# A nanobody against an HNH endonuclease

The target was an HNH endonuclease from Holdemanella, possibly one domain of it.

Target sequence: MYKSKRSQATDIDLKTRKLVKERDQMCIFCGSTYRIELAHTILSRNNGGLGCEKNLVCACQRCHRIMDSESPKGKKLREIAIKYLERIYGNIDESEVKYNAKSK

Starting nanobody, numbered sequentially along the chain: QVQLAETGGGLVQPGGARTLSCAASESISSFHFLGWYRQAPGKPRELVAEILGRRYIKYGDSLKGRFTISRDNAANTVNLQMNNLAPEDTALYYCNAMRFRLDGEYDYWGQGTQVTVSS

This is the structural model for those sequences.
């Protein structure tokens, strides 16, 4: 199947999926292990967010939907996820997780 | 209510070793971060070691690789192996467990276990 260079960079490959699932082990918001998805966090996929471990958290389907919503609860979940990632990696600059066409 | 209970403290000779253990009242798999902290008299509490999942372990800078944190899922404990202890390691050692939930973050602490290294 063909993917553009941007889609390849913002999609989540199998190696990254295994790393993030091993890191988080469960939905970071509720502890569920059921229907776990990997959520783009610092920068959304639509805004060029890379499918990399510094930009991803495990979230169950329900929490992921809330996180992506424009509700106050969704904003709070995104803030929690960012805090979680920054505790692991330190400060994460948006440029570290953004697709840049010039570099490829 | 999550409870954390530390064991393994006591008096130890310089150069000695000791293993601290932290038993949790809930599965340790439910926490995002599991760690050990310490506080010496007159000093702020400092990180000793912290586990995230299986991949990520963080040690405090002052420890020079002498300490090893591990989890034992079968025993439901978080353990701290301390080697080559010195008087500077004398402190109250605290177990810490932390997790996020939909409404925020939850941070749990044990009461601490004293490690005293004779001078």
């Amino acid at each position: 199947m063909y993917k553009s260079k941007r889609s390849q960079a913002t999609d989540i490959d199998l190696k990254t999926r295994k790393l993030v699932k091993e890191r988080d082990q469960m939905c970071i918001f509720c502890g569920s292990t059921y229907r776990i998805e990997l959520a783009h966090t610092i920068l959304s996929r639509n805004n060029g967010g890379l499918g990399c471990e510094k930009n991803l958290v495990c979230a169950c389907q329900r929490c992921h939907r809330i996180m992506d919503s424009e509700s106050p609860k969704g904003k709070k979940l995104r803030e929690i996820a960012i805090k979680y990632l920054e505790r692991i990696y330190g400060n994460i600059d948006e440029s570290e997780v953004k697709y840049n066409a010039k570099s490829k | 209510q999550v409870q954390l209970a530390e064991t393994g403290g006591g008096l130890v000779q310089p150069g000695g070793a000791r293993t601290l253990s932290c038993a949790a009242s809930e599965s340790i798999s439910s926490f995002h971060f599991l760690g050990w902290y310490r506080q010496a008299p007159g000093k702020p509490r400092e990180l000793v070691a912290e586990i995230l999942g299986r991949r990520y372990i963080k040690y405090g800078d002052s420890l020079k690789g002498r300490f090893t944190i591990s989890r034992d899922n079968a025993a439901n404990t978080v353990n701290l192996q301390m080697n080559n202890l010195a008087p500077e390691d004398t402190a109250l050692y605290y177990c810490n467990a932390m997790r996020f939930r939909l409404d925020g973050e939850y941070d749990y602490w044990g009461q601490g276990t004293q490690v005293t290294v004779s001078s």

Nothing here was measured: every structure and every effect on binding is a prediction.

## CDR3 and CDR2

Step 1 combined E50A + F100D + R101V, and predicted binding was essentially unchanged. In CDR2, Ala50 gave up the salt bridge from Glu50 to the target's Arg87. In CDR3, Asp100 lay against target Cys30, whereas Phe100 had covered Ile80 and Tyr84, and Val101 gained a backbone hydrogen bond with target Phe29. The pose shifted, bringing the nanobody's Tyr37 to Arg87, so new contacts may have offset the losses. The starting design was retained.

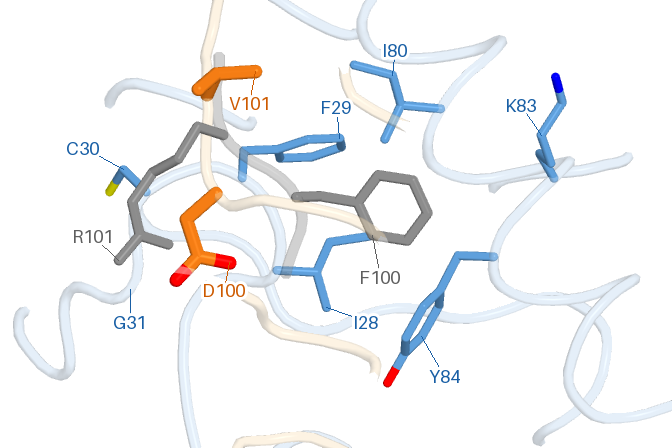
F100D and R101V near target Phe29, Cys30, Ile80 and Tyr84, with old side chains gray, new ones orange and target residues blue. The close-ups each come from a single predicted structure, whose polar contacts are dashed; the discussion ignores those that don't recur across predictions.

Step 2 made R54K in CDR2, and the predicted effect was positive. Arg54 had only grazed the target's Glu22 and Gln25, while Lys54 formed a backbone-to-backbone hydrogen bond with Glu22. Both residues are positively charged, so the slimmer lysine may simply have let the loop settle closer. This became the best design so far.

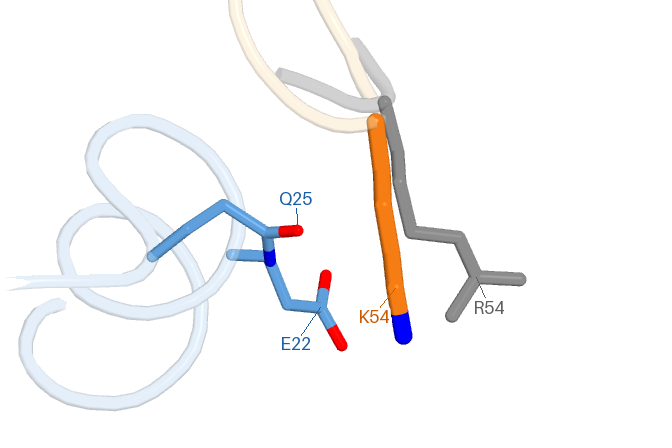
R54K beside target Glu22 and Gln25.

With Y56K in step 3, also in CDR2, predicted binding was weaker. The Tyr56 ring had rested against the target's Arg23 and Ile88, and lysine found no lasting contact. In this setting, a flexible chain seemed a poor substitute for a broad aromatic surface. Tyrosine stayed.

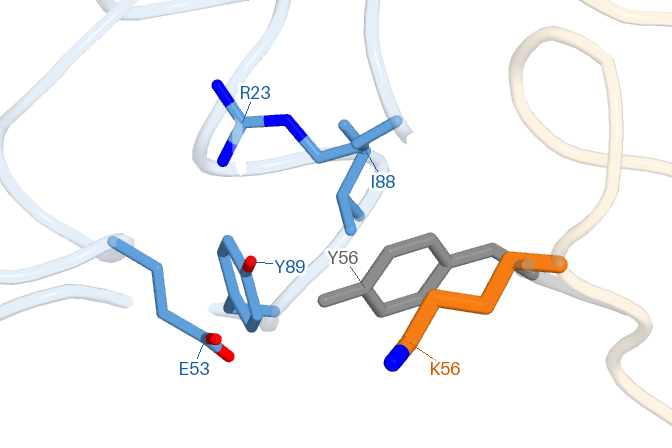
Y56K with target Arg23, Glu53, Ile88 and Tyr89.

Step 4, L52I, had a negative predicted effect. Leu52 in CDR2 had touched the target's Arg23, Tyr84 and Ile88, but isoleucine reached only Ile88. The nanobody's Asn96 gained a hydrogen bond to target Arg87, while its Arg101 left target Cys30. Isoleucine branches nearer the backbone than leucine, which probably made it less able to span this patch. The mutation was dropped.

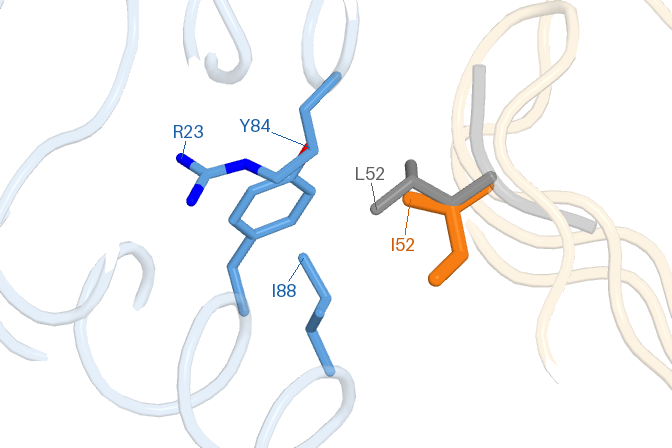
L52I against target Arg23, Tyr84 and Ile88.

## The helix from Lys83 to Ile88

In step 5, E105Y weakened predicted binding and was set aside. Glu105 in CDR3 had formed a salt bridge with the target's Lys83, and tyrosine made no stable contact in its place. The likely cost was the loss of a negative charge facing a positive one.

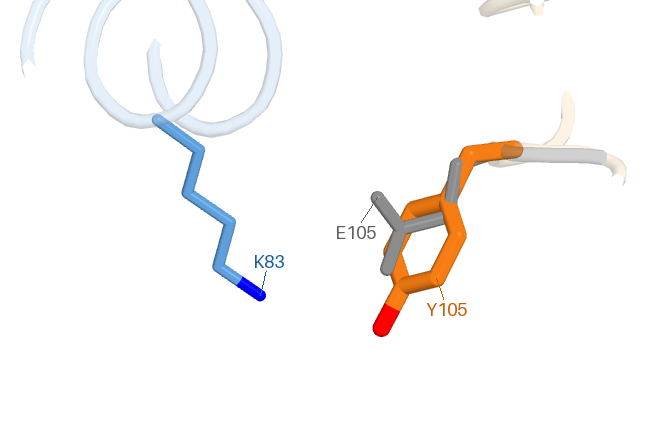
E105Y near target Lys83.

Step 6 introduced K58P in CDR2, with a strongly negative predicted effect. Lys58 had only brushed the target's Arg87. Proline did contact target Ile88, but the nanobody's Arg101 lost its hold on target Cys30. Proline restricts the backbone and lacks an amide hydrogen, so it may have disturbed the local structure, a cost the contacts alone would not show. Lysine was kept.

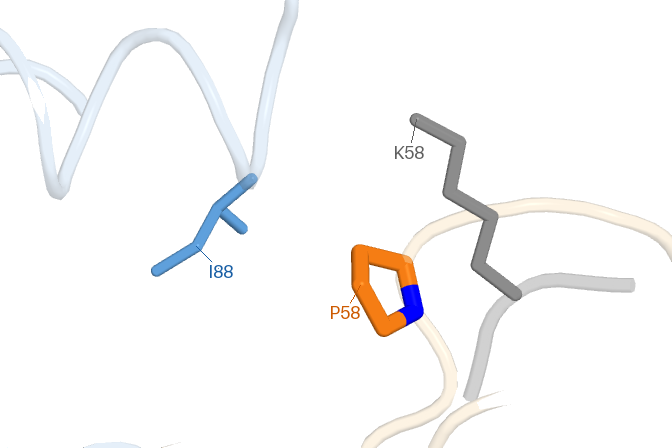
K58P near target Ile88, with the old binder laid onto the new pose.

F33Y, in step 7, made predicted binding much weaker. Phe33 in CDR1 had nestled among the target's Tyr84, Arg87 and Ile88. Tyrosine still met Arg87 and hydrogen-bonded to the Tyr84 backbone, but no longer lay against Tyr84 or Ile88, and the nanobody's His32 lost target Met26. Accommodating the hydroxyl apparently cost more in nonpolar fit than the new bond returned. Phenylalanine remained.

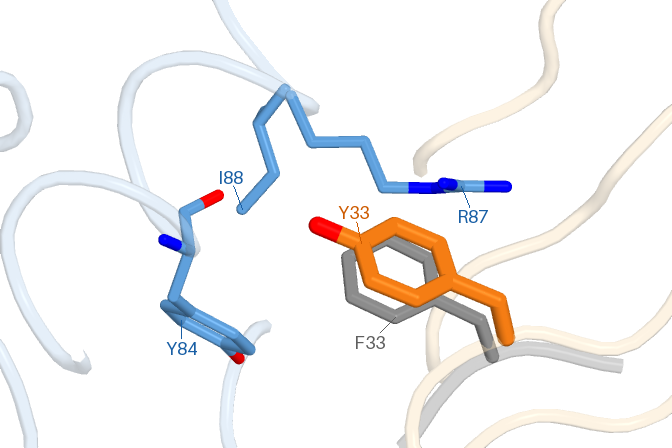
F33Y among target Tyr84, Arg87 and Ile88.

## The loop from Met26 to Cys30

Step 8 tried S30T in CDR1, and the predicted effect was neutral. Serine and threonine both merely skimmed the target's Met26, leaving the added methyl group little to do. The best design so far still carried R54K alone.

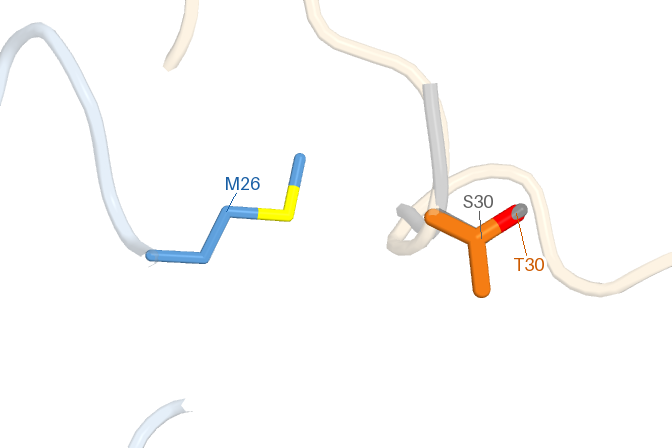
S30T beside target Met26.

Step 9 joined H32N + Y56K + L102G, and predicted binding was stronger. In CDR1, His32 had contacted the target's Met26, Ile28 and Tyr84 and hydrogen-bonded to the Ile28 backbone; Asn32 kept only Tyr84. Lys56 lightly touched target Ile88 and Tyr89, without tyrosine's closer fit. In CDR3, Gly102 preserved the backbone hydrogen bond to target Phe29 but lost leucine's contact with Leu77.

These thinner contacts did not explain the gain, and no single mutation could be credited. Y56K had been unfavorable alone, so its partners either outweighed it or changed its surroundings. All three were carried forward.

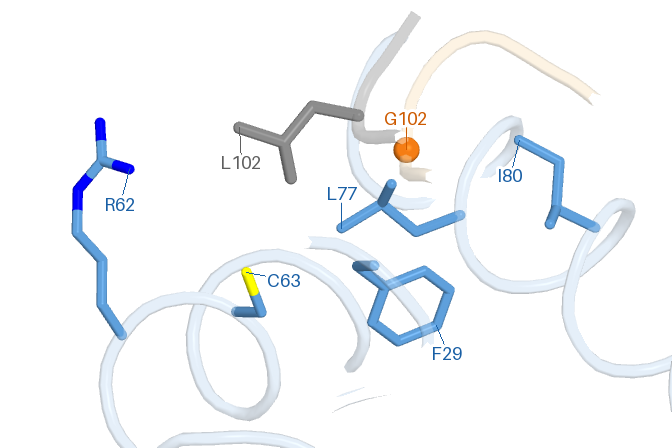
L102G near target Phe29, Leu77 and Ile80.

For S30L + N32F + G102Q in step 10, the predicted effect was negative. Leu30 lost serine's faint touch on target Met26. Phe32 added target Asp24, Met26 and Ile28 to its Tyr84 contact. Gln102 kept the backbone bond, lay against target Phe29, Cys63, Lys73 and Leu77, and hydrogen-bonded to Lys73. In CDR2, however, Leu52 left target Arg23 and Lys54 lost its bond to Glu22. Extra bulk on one side may have unseated the other, and the set was discarded.

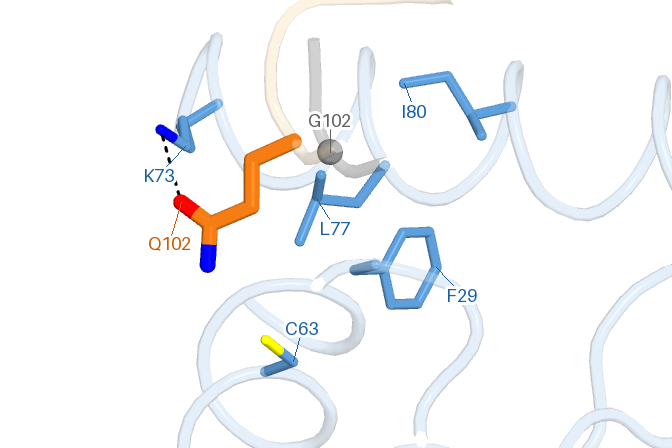
G102Q with target Phe29, Cys63, Lys73 and Leu77.

Predicted binding became much weaker with R101I in step 11. Arg101 in CDR3 had rested against the target's Cys30, whereas isoleucine only grazed Phe29. Elsewhere, the nanobody's Lys54 lost its bond to target Glu22 and Phe100 left target Lys83, although Leu52, Arg55 and Lys58 gained contacts. Arginine's reach probably mattered in this pose; the similarly branched valine had been tolerated in step 1, but with other mutations and a shifted pose. Arginine stayed.

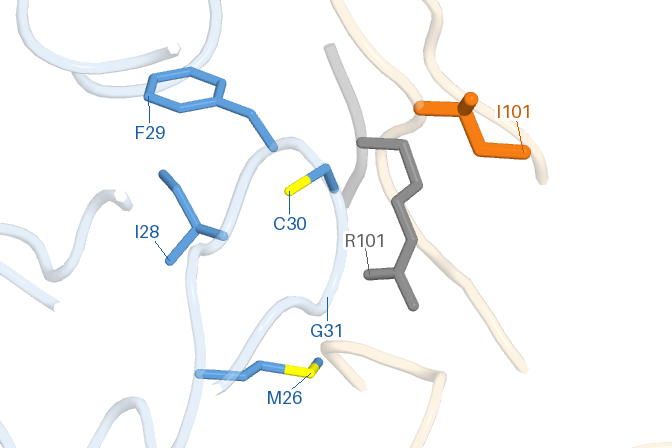
R101I beside target Ile28, Phe29 and Cys30.

Step 12 combined L52G + F100L + R101E, and the predicted effect was strongly negative. No reliable pose emerged, so new contacts could not be read. The mutations removed the leucine that met target Arg23 and Ile88, shrank the side chain covering Ile80, Lys83 and Tyr84, and reversed the charge beside Cys30. Any of these could have contributed, and none was kept.

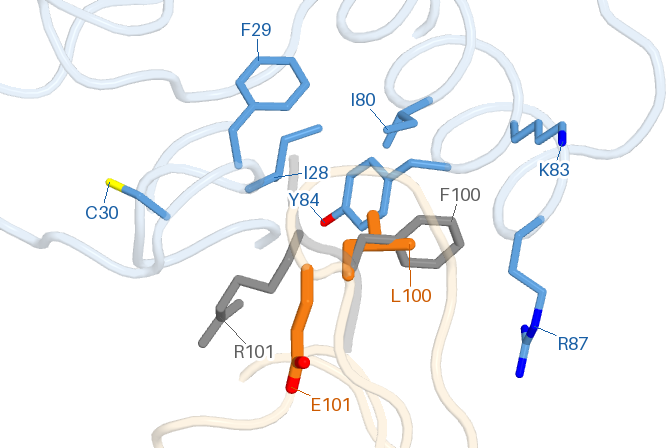
F100L and R101E near target Cys30, Ile80, Lys83 and Tyr84, with the variant laid onto the earlier design's pose.

## The Glu22 to Gln25 edge and its neighbors

Step 13, F31M + E50Q + K54S, left predicted binding much weaker and was abandoned. Met31 in CDR1 lost phenylalanine's slight contact with target Met26, and neutral Gln50 lost the salt bridge to target Arg87. Ser54 still bonded to the target's Glu22 backbone and touched Gln25, now with a hydrogen bond too. The nanobody's Met98 and Glu105 engaged Arg87, while Leu52 left target Arg23. The missing Glu50 charge was a plausible cause, though it was not isolated and step 1 had tolerated its loss.

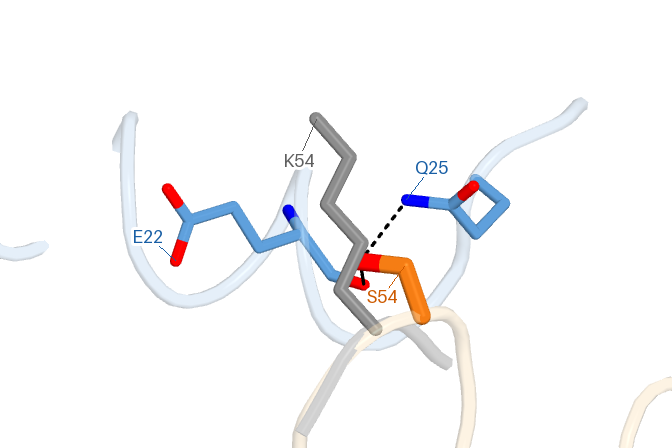
K54S beside target Glu22 and Gln25.

In step 14, R55T strengthened predicted binding. Arg55 in CDR2 had held no stable contact by this stage, while threonine fitted against the target's Glu22 and Arg23. The nanobody's Lys54 moved its backbone bond from Glu22 to Arg23, and Asn32 gained a hydrogen bond to the target's Ile28 backbone. Leu52 traded target Arg23 for Arg87, and Phe33 released target Ile88. A short, uncharged residue probably sat more easily beside the positive Arg23. This became the best design so far.

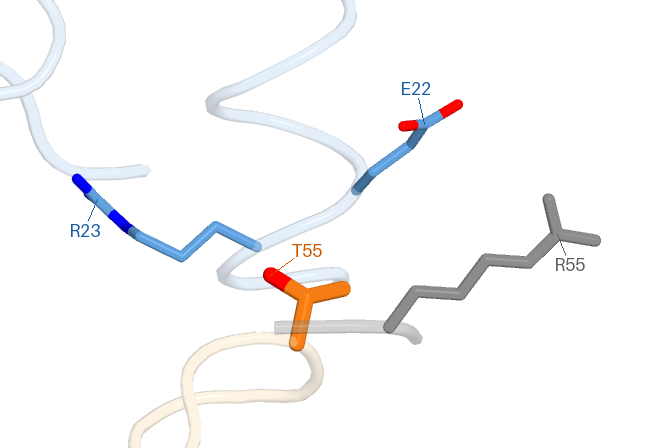
R55T against target Glu22 and Arg23.

Step 15 tested N32F alone, and its predicted effect was strongly negative. The ring again spread across target Asp24, Met26, Ile28 and Tyr84, but could not make asparagine's hydrogen bond to the Ile28 backbone. The nanobody's Thr55 and Lys56 both left target Arg23, and Leu52 left Arg87, despite gains by Phe33 and Met98. As in step 10, a bulky residue here appeared to dislodge CDR2. Asparagine was retained.

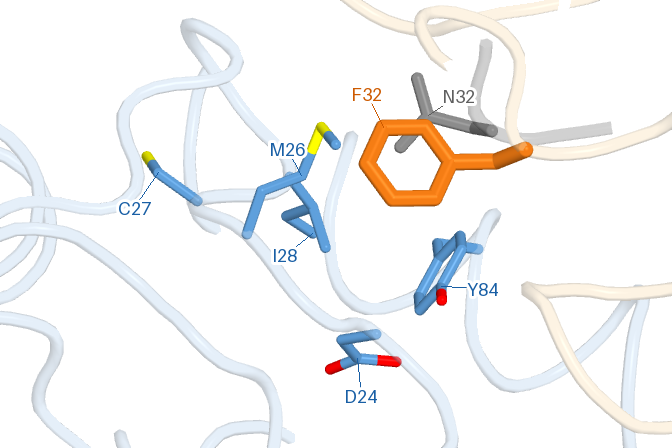
N32F among target Asp24, Met26, Ile28 and Tyr84.

K54L, in step 16, gave weaker predicted binding. Lys54 had lain along the target's Arg23 and Gln25, hydrogen-bonding to the backbones of Arg23 and Asp24. Leucine instead touched Glu22 and Gln25, with its backbone bond back on Glu22. The nanobody's Phe33 regained target Ile88, but Asn32, Leu52 and Thr55 lost the Ile28 bond, Arg87 and Glu22, respectively. Lysine's slender chain and polar tip seemed better suited to this edge, and it stayed.

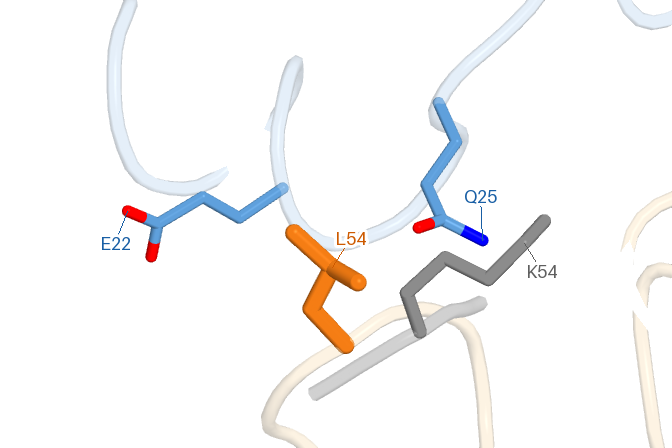
K54L near target Glu22 and Gln25, with the old binder laid onto the new pose.

Step 17 brought together F33D + G53W + D103V, and predicted binding was much weaker. The complex could not be modelled with confidence. Aspartate replaced the CDR1 ring that met target Tyr84 and Arg87, and valine replaced the CDR3 aspartate beside target Lys76. Tryptophan may have been too large where the nanobody's Gly53 had just brushed target Arg23, Tyr84 and Ile88. The effects could not be separated, and the set was dropped.

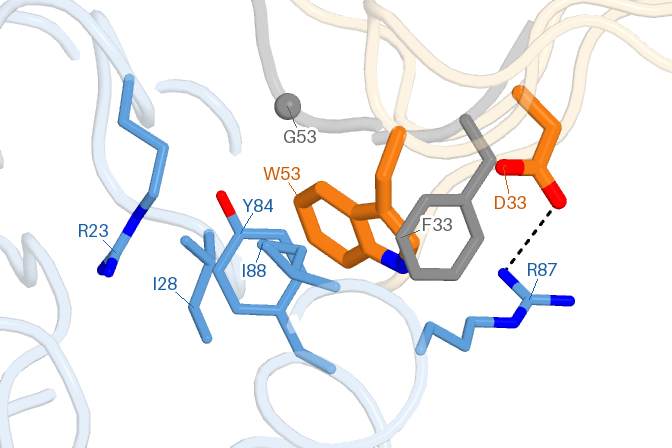
G53W and F33D near target Arg23, Tyr84, Arg87 and Ile88.

## The whole interface

The best design overall came from step 14 and carried H32N + R54K + R55T + Y56K + L102G. Its predicted binding was much stronger than that of the start, and its interface was modelled with confidence.

Final nanobody: QVQLAETGGGLVQPGGARTLSCAASESISSFNFLGWYRQAPGKPRELVAEILGKTKIKYGDSLKGRFTISRDNAANTVNLQMNNLAPEDTALYYCNAMRFRGDGEYDYWGQGTQVTVSS

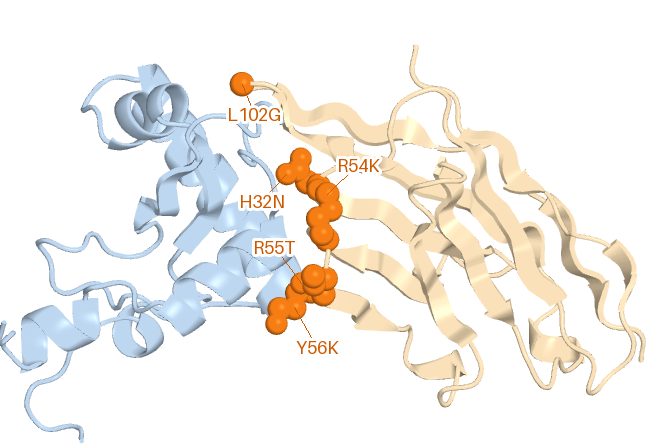
The final complex, with the target pale blue, the binder pale orange and side chains that differ from the start as orange spheres.

The predictions favored nonpolar cover for the target's helix from Ile80 to Ile88, supplied by the binder's Phe33, Leu52 and Phe100. Even tyrosine at 33 or isoleucine at 52 was disfavored. Around that core, binder Glu105 paired with target Lys83 and Glu50 with Arg87, while Lys58 bonded to the Arg87 backbone. The evidence was clearer for Glu105 than for Glu50 or Phe100, which changed only in combinations.

Along the target's Ile28 to Cys30 loop, the predictions favored a compact hydrogen-bonding residue at binder position 32 and arginine at 101. Position 102 bonded to target Phe29 through its backbone, for which glycine sufficed. At the Glu22 to Gln25 edge, they favored binder Lys54 and a small, neutral Thr55. The binder's Lys56 ultimately touched target Arg23, Ile88 and Tyr89 and formed a salt bridge with Glu53, but was supported only in the company of other mutations.

The other single substitutions to avoid, by these predictions, were phenylalanine at binder position 32, leucine at 54, proline at 58, isoleucine at 101 and tyrosine at 105. Added local contact was a poor guide when it came at the expense of the fit elsewhere, especially between CDR2 and the target's Glu22 and Arg23.